Mutating a minibinder against a Halomonadaceae thioesterase domain-containing protein

The starting design is a helical minibinder of 65 residues that lays its first two helices against the target, a thioesterase domain-containing protein from Halomonadaceae.

Target sequence: MGSFGGVDVSQDEQTAEANGPGPEAWRTALSRFVNVIPHTRELGLEVIGVVPPEVTMRLPWRDELLGDTTRGLVHGGVLTMLLDTVCGSAVLCGLPSPEVCPTLDLRVDHYRPAVAGKPIMARARVLSVTESVVFTEGTLWQEPERPIARGIGNFMRLGPRNTPPGFVEALFGEVNDGANDHA

Starting binder sequence: SEEEERKQTLILFLVMFEPFIKEYPEPKYRKSLKEILEEAREFFKKRGKKKYAKMAEKYLKEYFS

Co-folded model of the target and the binder:
């Protein structure tokens, strides 16, 4: 029963990631990634730690999270966005080389509302990588062992022709700025 | 430095824009995307980085005009 689980493949991926960028380099890279998206930046989403293929984040409490439902900022929409973000971040650190992978599907089970005055913790991990899809799961909580939501996120691998040159370098803050146009 | 971090974040935004970011459909989010593209264009134009300034201008023209 345990010998069928494919653990050796997962361990090989984790070993490769352990020899690549360190945990702080990954935390910094994924912090840059989440700051690219205006709404996550404005909410102050924090990357707490990265142990590939797993990411942990914290959304600090802000009164704006309890917005008026007529203004279109509901805690459900915030939770869905947070799950999409943490799962997508897990994809980045869970591939042999980071790729831009748009969301194919995100299914969210909502168990209970978020309680005011506490941060929302998020954790996601890659479950499986195929040639064209990355499968993830994520969990949101404020209290240990009492999740407020869970998500199953599937992400499309676009392949090399649709991954712009310099993506990995930009992610890690390593783009060389000495080259201007040669005109 | 803060300028270097801003540079790398804006480059990451530009390279992610077409494969990822442009698929966000909400109108209020769309205004923020335009503002970031305008910031990127100005940031890189002032620093002589024609490649990235042109990327920002292309996206503004194609998706926000």
């Amino acid at each position: 029963m345990g010998s069928f689980g494919g653990v050796d493949v997962s361990q090989d991926e984790q070993t490769a990631e352990a020899n690549g960028p360190g945990p702080e380099a990954w935390r910094t890279a994924l912090s840059r990634f989440v700051n690219v998206i205006p709404h996550t930046r404005e909410l102050g989403l924090e990357v707490i730690g990265v142990v590939p293929p797993e990411v942990t984040m914290r959304l600090p409490w802000r009164d704006e999270l309890l917005g008026d439902t007529t203004r279109g900022l509901v805690h459900g929409g915030v939770l869905t966005m947070l799950l999409d973000t943490v799962c997508g971040s897990a994809v980045l650190c869970g591939l042999p080389s980071p790729e831009v992978c748009p969301t194919l599907d995100l299914r969210v089970d909502h168990y209970r509302p978020a309680v005011a005055g506490k941060p929302i913790m998020a954790r996601a991990r890659v479950l499986s990588v195929t040639e064209s899809v990355v499968f993830t799961e994520g969990t949101l909580w404020q209290e240990p062992e009492r999740p407020i939501a869970r998500g199953i996120g599937n992400f499309m691998r676009l392949g090399p022709r649709n991954t712009p040159p310099g993506f990995v370098e930009a992610l890690f803050g390593e783009v060389n700025d000495g080259a201007n146009d040669h005109a | 430095s803060e300028e270097e971090e801003r540079k790398q974040t804006l480059i990451l935004f530009l390279v992610m824009f077409e494969p990822f970011i442009k698929e966000y459909p909400e109108p209020k989010y769309r205004k923020s995307l335009k503002e970031i593209l305008e910031e990127a264009r100005e940031f890189f134009k002032k620093r002589g980085k024609k490649k990235y300034a042109k990327m920002a201008e292309k996206y503004l023209k194609e998706y926000f005009s």

On the binder's first helix, Leu12, Phe13, Val15 and Met16 cover a hydrophobic patch formed by target Phe33, Val36, Phe167, Ala170 and Leu171, while binder Glu5 forms a salt bridge with target Arg32. The second helix rests mainly on target Pro38. All structures and effects on binding here are computed predictions, not measurements. Each mutant is made from the best design so far, called the working design, and compared with it.

Problem: Is the I36R mutant an improvement over the starting design?

Solution: Yes, a predicted improvement, and it becomes the working design. Ile36, on the binder's second helix, touches only target Pro38. Arginine instead hydrogen-bonds to the backbone and side chain of target Asn35 and lies against target Arg41, while binder Tyr29 gains contact with target Glu42. The hydrogen bonds probably outweigh the cost of bringing two positive charges together.

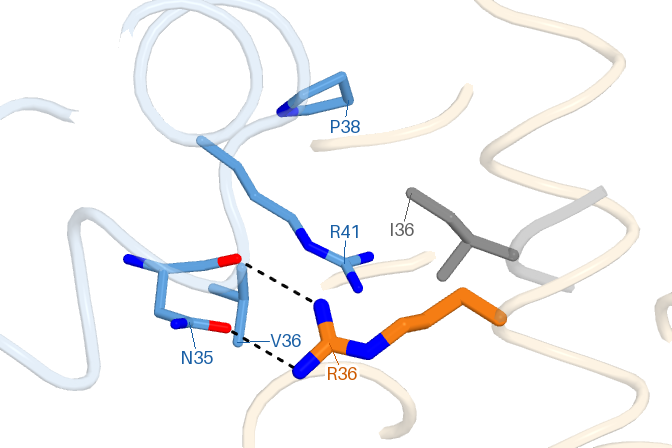
I36R, with the old side chain in gray, the new one in orange, and target Asn35, Val36, Pro38 and Arg41 in blue. Here and below, any dashes link polar atoms that lie close in one sampled model; the description keeps to bonds found in a majority of the models.

Problem: How does L12R fare against the working design?

Solution: It fares far worse in the prediction and is dropped. Leu12, on the binder's first helix, nestles among target Arg32, Val36, Phe167, Ala170 and Leu171. The arginine mutant cannot be placed reliably, so its contacts are unknown. A likely cause is that this largely nonpolar pocket cannot accommodate a charge, especially a positive one beside target Arg32.

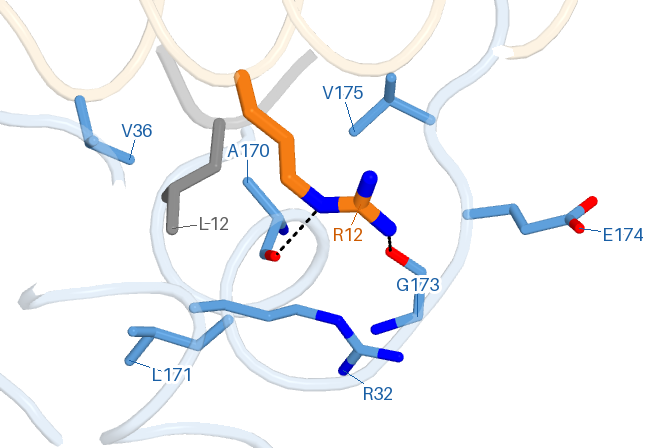
L12R, shown with target Arg32, Val36, Ala170 and Leu171.

Problem: Where does L33I land relative to the working design?

Solution: On par, as computed, so leucine stays. At this position on the binder's second helix, either isomer touches target Pro38. The mutant loses contacts from binder Phe20 to target Val100 and from binder Tyr29 to target Glu42, apparently at little cost.

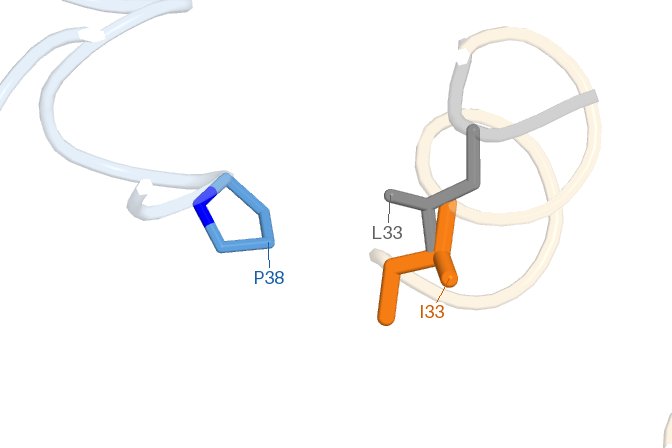
L33I beside target Pro38.

Problem: Would you expect F13L to loosen the binder's hold?

Solution: No, the predicted hold is about the same, and the mutation is not kept. Both Phe13 and its replacement reach from the binder's first helix to target Val36, suggesting that this nonpolar contact needs no aromatic ring.

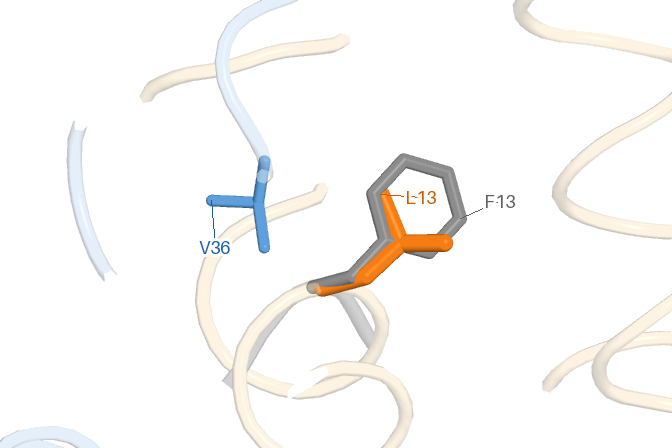
F13L beside target Val36.

Problem: How would you describe the impact of R36Y on binding?

Solution: Negative, according to the prediction, so binder Arg36 stays. Tyrosine still leans on target Arg41 and removes the like-charge pairing, but it makes no hydrogen bonds to target Asn35, which plausibly explains the decline. Elsewhere, binder Phe20 gains contact with target Pro102 and binder Val15 leaves target Pro164.

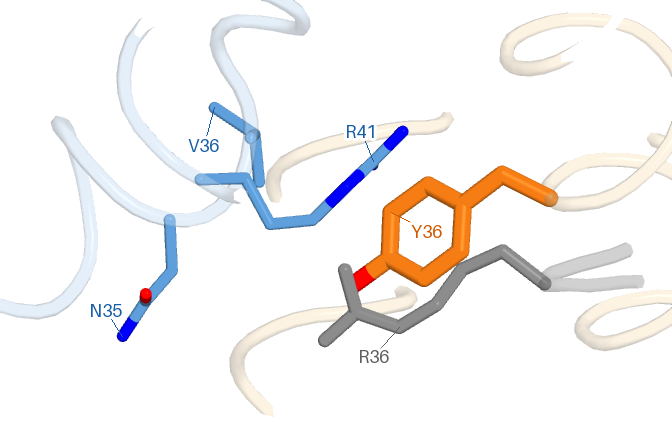
R36Y with target Asn35, Val36 and Arg41.

Problem: Is F20L tolerated without loss of affinity?

Solution: Yes, predicted affinity even improves, and F20L joins the working design. Phe20, on the binder's first helix, touches target Ile37 and Val100, whereas leucine meets target Val36 and Ile37. Binder Glu39 also gains a salt bridge to target Arg41, although binder Gln8 and Tyr29 lose their contacts with target Val175 and Glu42, respectively. The smaller hydrophobic side chain may let the helices settle more favorably.

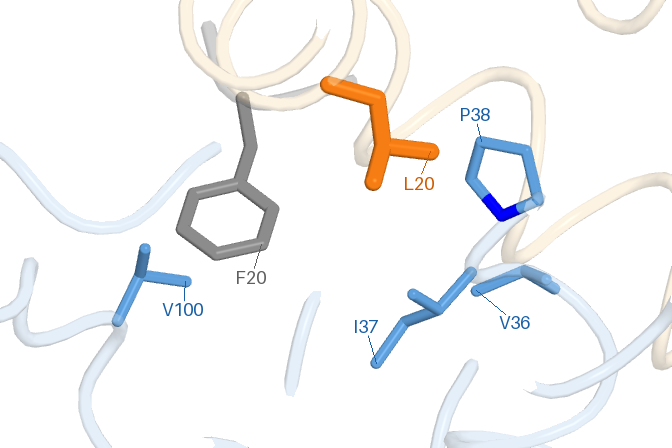
F20L among target Val36, Ile37, Pro38 and Val100.

Problem: Does P19L improve on the working design?

Solution: Yes, it is a computed improvement and is carried forward. Binder Pro19 touches target Pro164 in the starting design but by now has no consistent partner. Leucine reaches both target Val100 and Pro164, adding nonpolar contact. Replacing proline may also steady the first helix by restoring a backbone hydrogen-bond donor, and this mutant cannot separate the two effects.

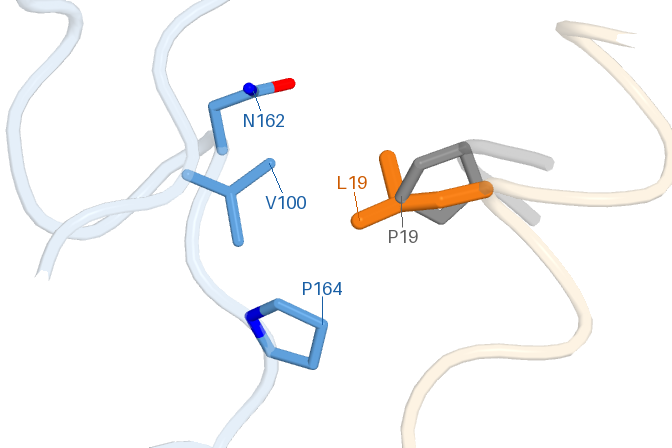
P19L with target Val100, Asn162 and Pro164.

Problem: How does the K28R mutant fare?

Solution: About equally in the prediction, so lysine remains. Lys28, on the binder's second helix, forms a salt bridge with target Glu42, and arginine does likewise. Either positive group seems to serve.

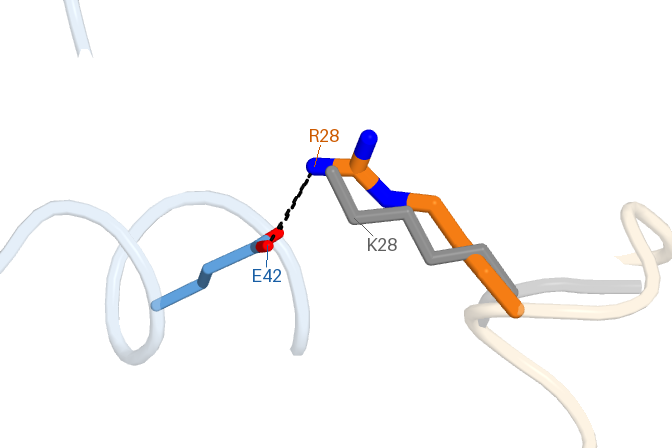
K28R beside target Glu42.

Problem: Where does Y29F stand compared with the working design?

Solution: It is predicted to be level and is not adopted. Tyr29, on the binder's second helix, lies against target Pro38 and His39. Phenylalanine preserves those contacts, so the hydroxyl appears to add little.

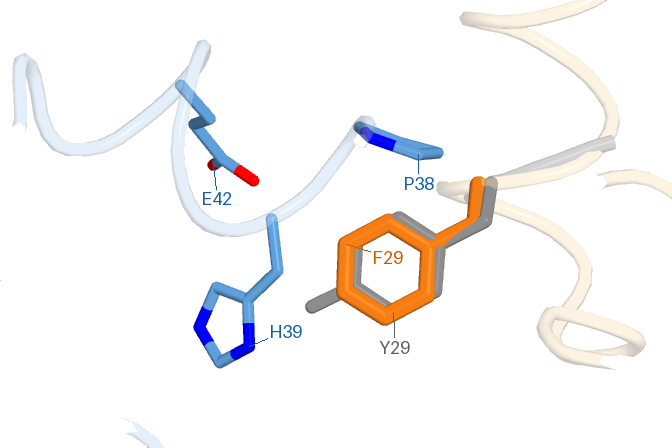
Y29F with target Pro38, His39 and Glu42.

Problem: Would L20R loosen the binder's hold on the target?

Solution: Yes, the modelled hold loosens, and binder Leu20 is retained. Arginine touches target Ile37 as leucine does, but binder Met16 loses target Val36, and the salt bridge from binder Lys28 to target Glu42 disappears. Since leucine also outperforms phenylalanine, this site seems to suit a medium-sized nonpolar side chain better than a bulkier or charged one.

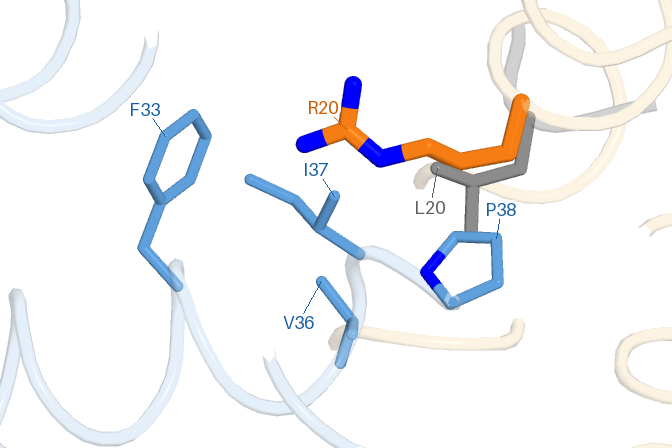
L20R among target Phe33, Val36, Ile37 and Pro38.

Problem: What impact does Q8R have on binding?

Solution: Most likely negligible, going by the prediction, so glutamine stays. Gln8, on the binder's first helix, touches target Arg32 and Gly173. Arginine keeps both contacts, and placing its positive charge near target Arg32 brings no evident net penalty.

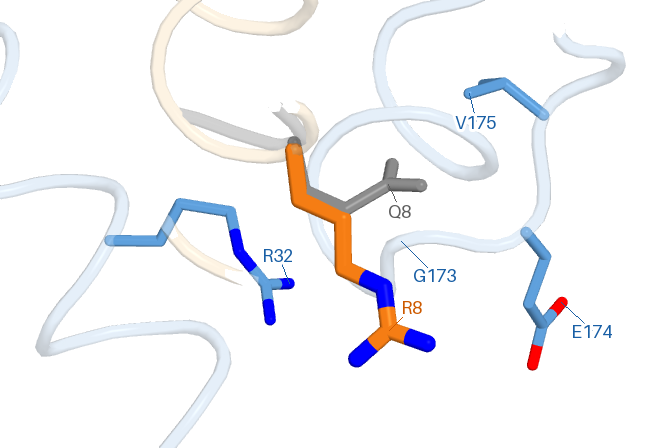
Q8R with target Arg32, Gly173, Glu174 and Val175.

Problem: Can the binder take M16Q without losing affinity?

Solution: No, predicted affinity falls, and methionine is kept. Met16, on the binder's first helix, fits against target Phe33, Val36 and Phe167. Glutamine is similar in length but loses target Phe33, and its polar amide probably suits this greasy patch poorly. Binder Leu20 and Lys28 also part from target Ile37 and Glu42, respectively. Binder Gln8 regains its contact and hydrogen bond with target Val175, evidently without making up the difference.

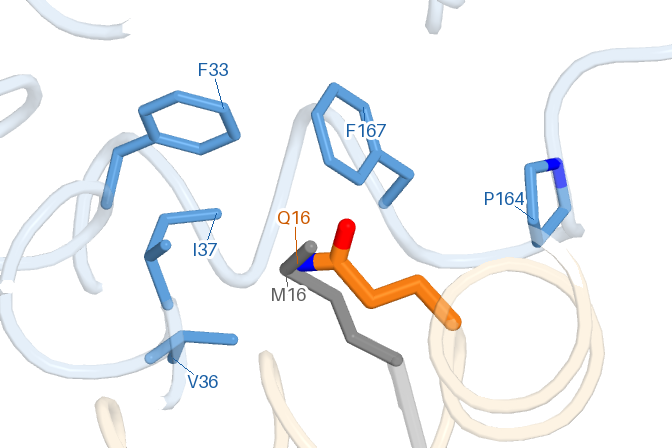
M16Q among target Phe33, Val36, Ile37, Pro164 and Phe167.

Problem: Is K49L an improvement over the working design?

Solution: No, it is computed to be on par and is set aside. Lys49, in a binder loop, only grazes target Asp177 in the working design, and leucine merely brushes target Asp177 and Gly178. The position is probably too peripheral for its charge to matter much.

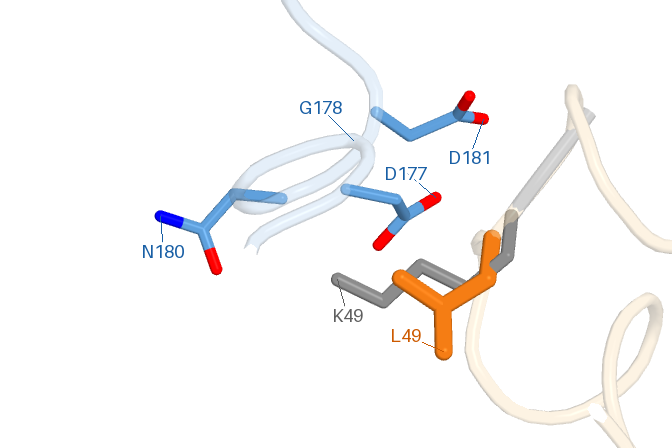
K49L with target Asp177, Gly178, Asn180 and Asp181.

Problem: How does the R36I mutant fare against the target?

Solution: Worse than the working design, as predicted, so binder Arg36 stays. Restoring the original isoleucine keeps contact with target Arg41 but gives up the hydrogen bonds to target Asn35, and binder Leu20 loses target Ile37. Isoleucine and tyrosine both lack those bonds and both trail arginine, which supports the inference that the bonds matter.

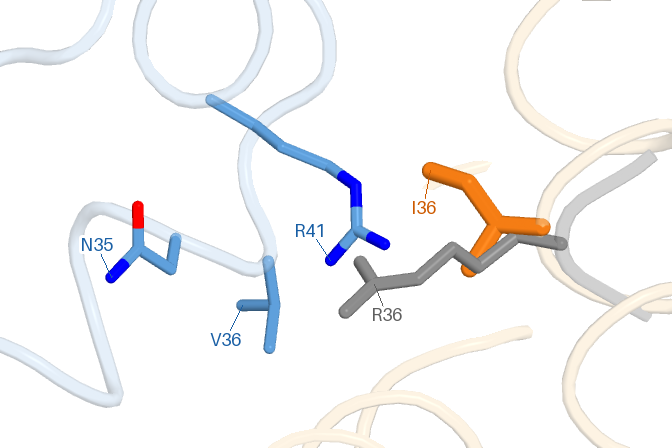
R36I with target Asn35, Val36 and Arg41.

Problem: Where does the Q8E mutant land?

Solution: On par with the working design in the prediction, and it is not kept. Glutamate touches target Arg32 and Gly173 just as binder Gln8 does, forming no salt bridge despite its negative charge. With neutral, positive and negative side chains performing alike, charge seems unimportant here.

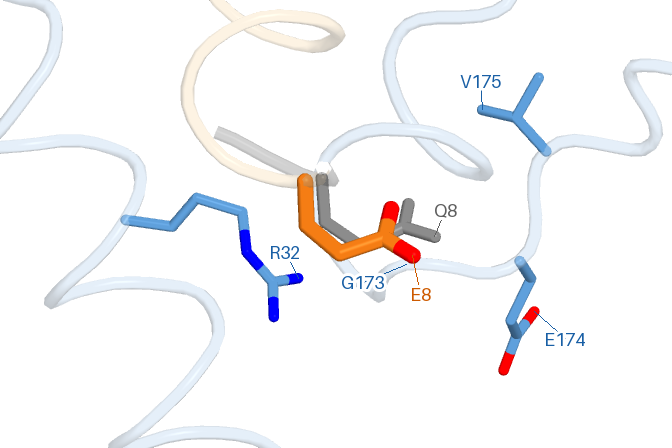
Q8E with target Arg32, Gly173, Glu174 and Val175.

Problem: Would you expect K28Y to weaken the binder's grip?

Solution: No, the computed grip is essentially unchanged, and binder Lys28 remains. Tyrosine trades the salt bridge with target Glu42 for a hydrogen bond and close contact with the same residue, apparently an even exchange.

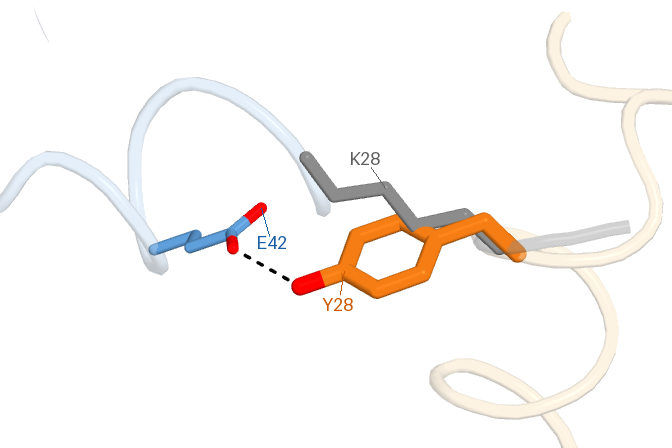
K28Y beside target Glu42.

The best design overall is I36R/F20L/P19L. It is predicted to bind far better than the starting design, and its interface is modelled with confidence.

Final binder sequence: SEEEERKQTLILFLVMFELLIKEYPEPKYRKSLKERLEEAREFFKKRGKKKYAKMAEKYLKEYFS

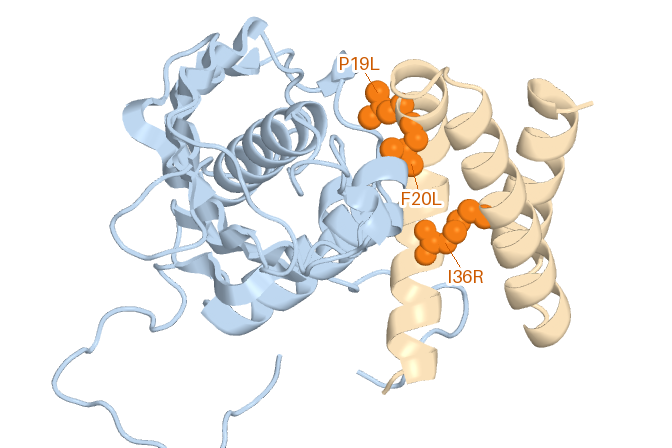
The whole final complex, with the target in pale blue, the binder in pale orange and the I36R/F20L/P19L side chains as orange spheres.

Against this target, the predictions favor a nonpolar face on the binder's first helix. Binder Leu12 and Met16 fill the patch around target Phe33, Val36 and Phe167, and leucines at binder positions 19 and 20 extend that face to target Val100, Pro164 and Ile37. On the second helix, they favor arginine at position 36, where it can hydrogen-bond to target Asn35 despite the nearby target Arg41.

Other binder positions allow more choice: phenylalanine or leucine at 13, either aromatic tried at 29, leucine or isoleucine at 33, and a positive or hydrogen-bonding partner for target Glu42 at 28. The changes tried at binder positions 8 and 49 make little predicted difference. What the predictions disfavor is arginine at binder position 12 above all, along with glutamine at 16, proline at 19, arginine or phenylalanine at 20, and side chains at 36 that give up the hydrogen bonds to target Asn35.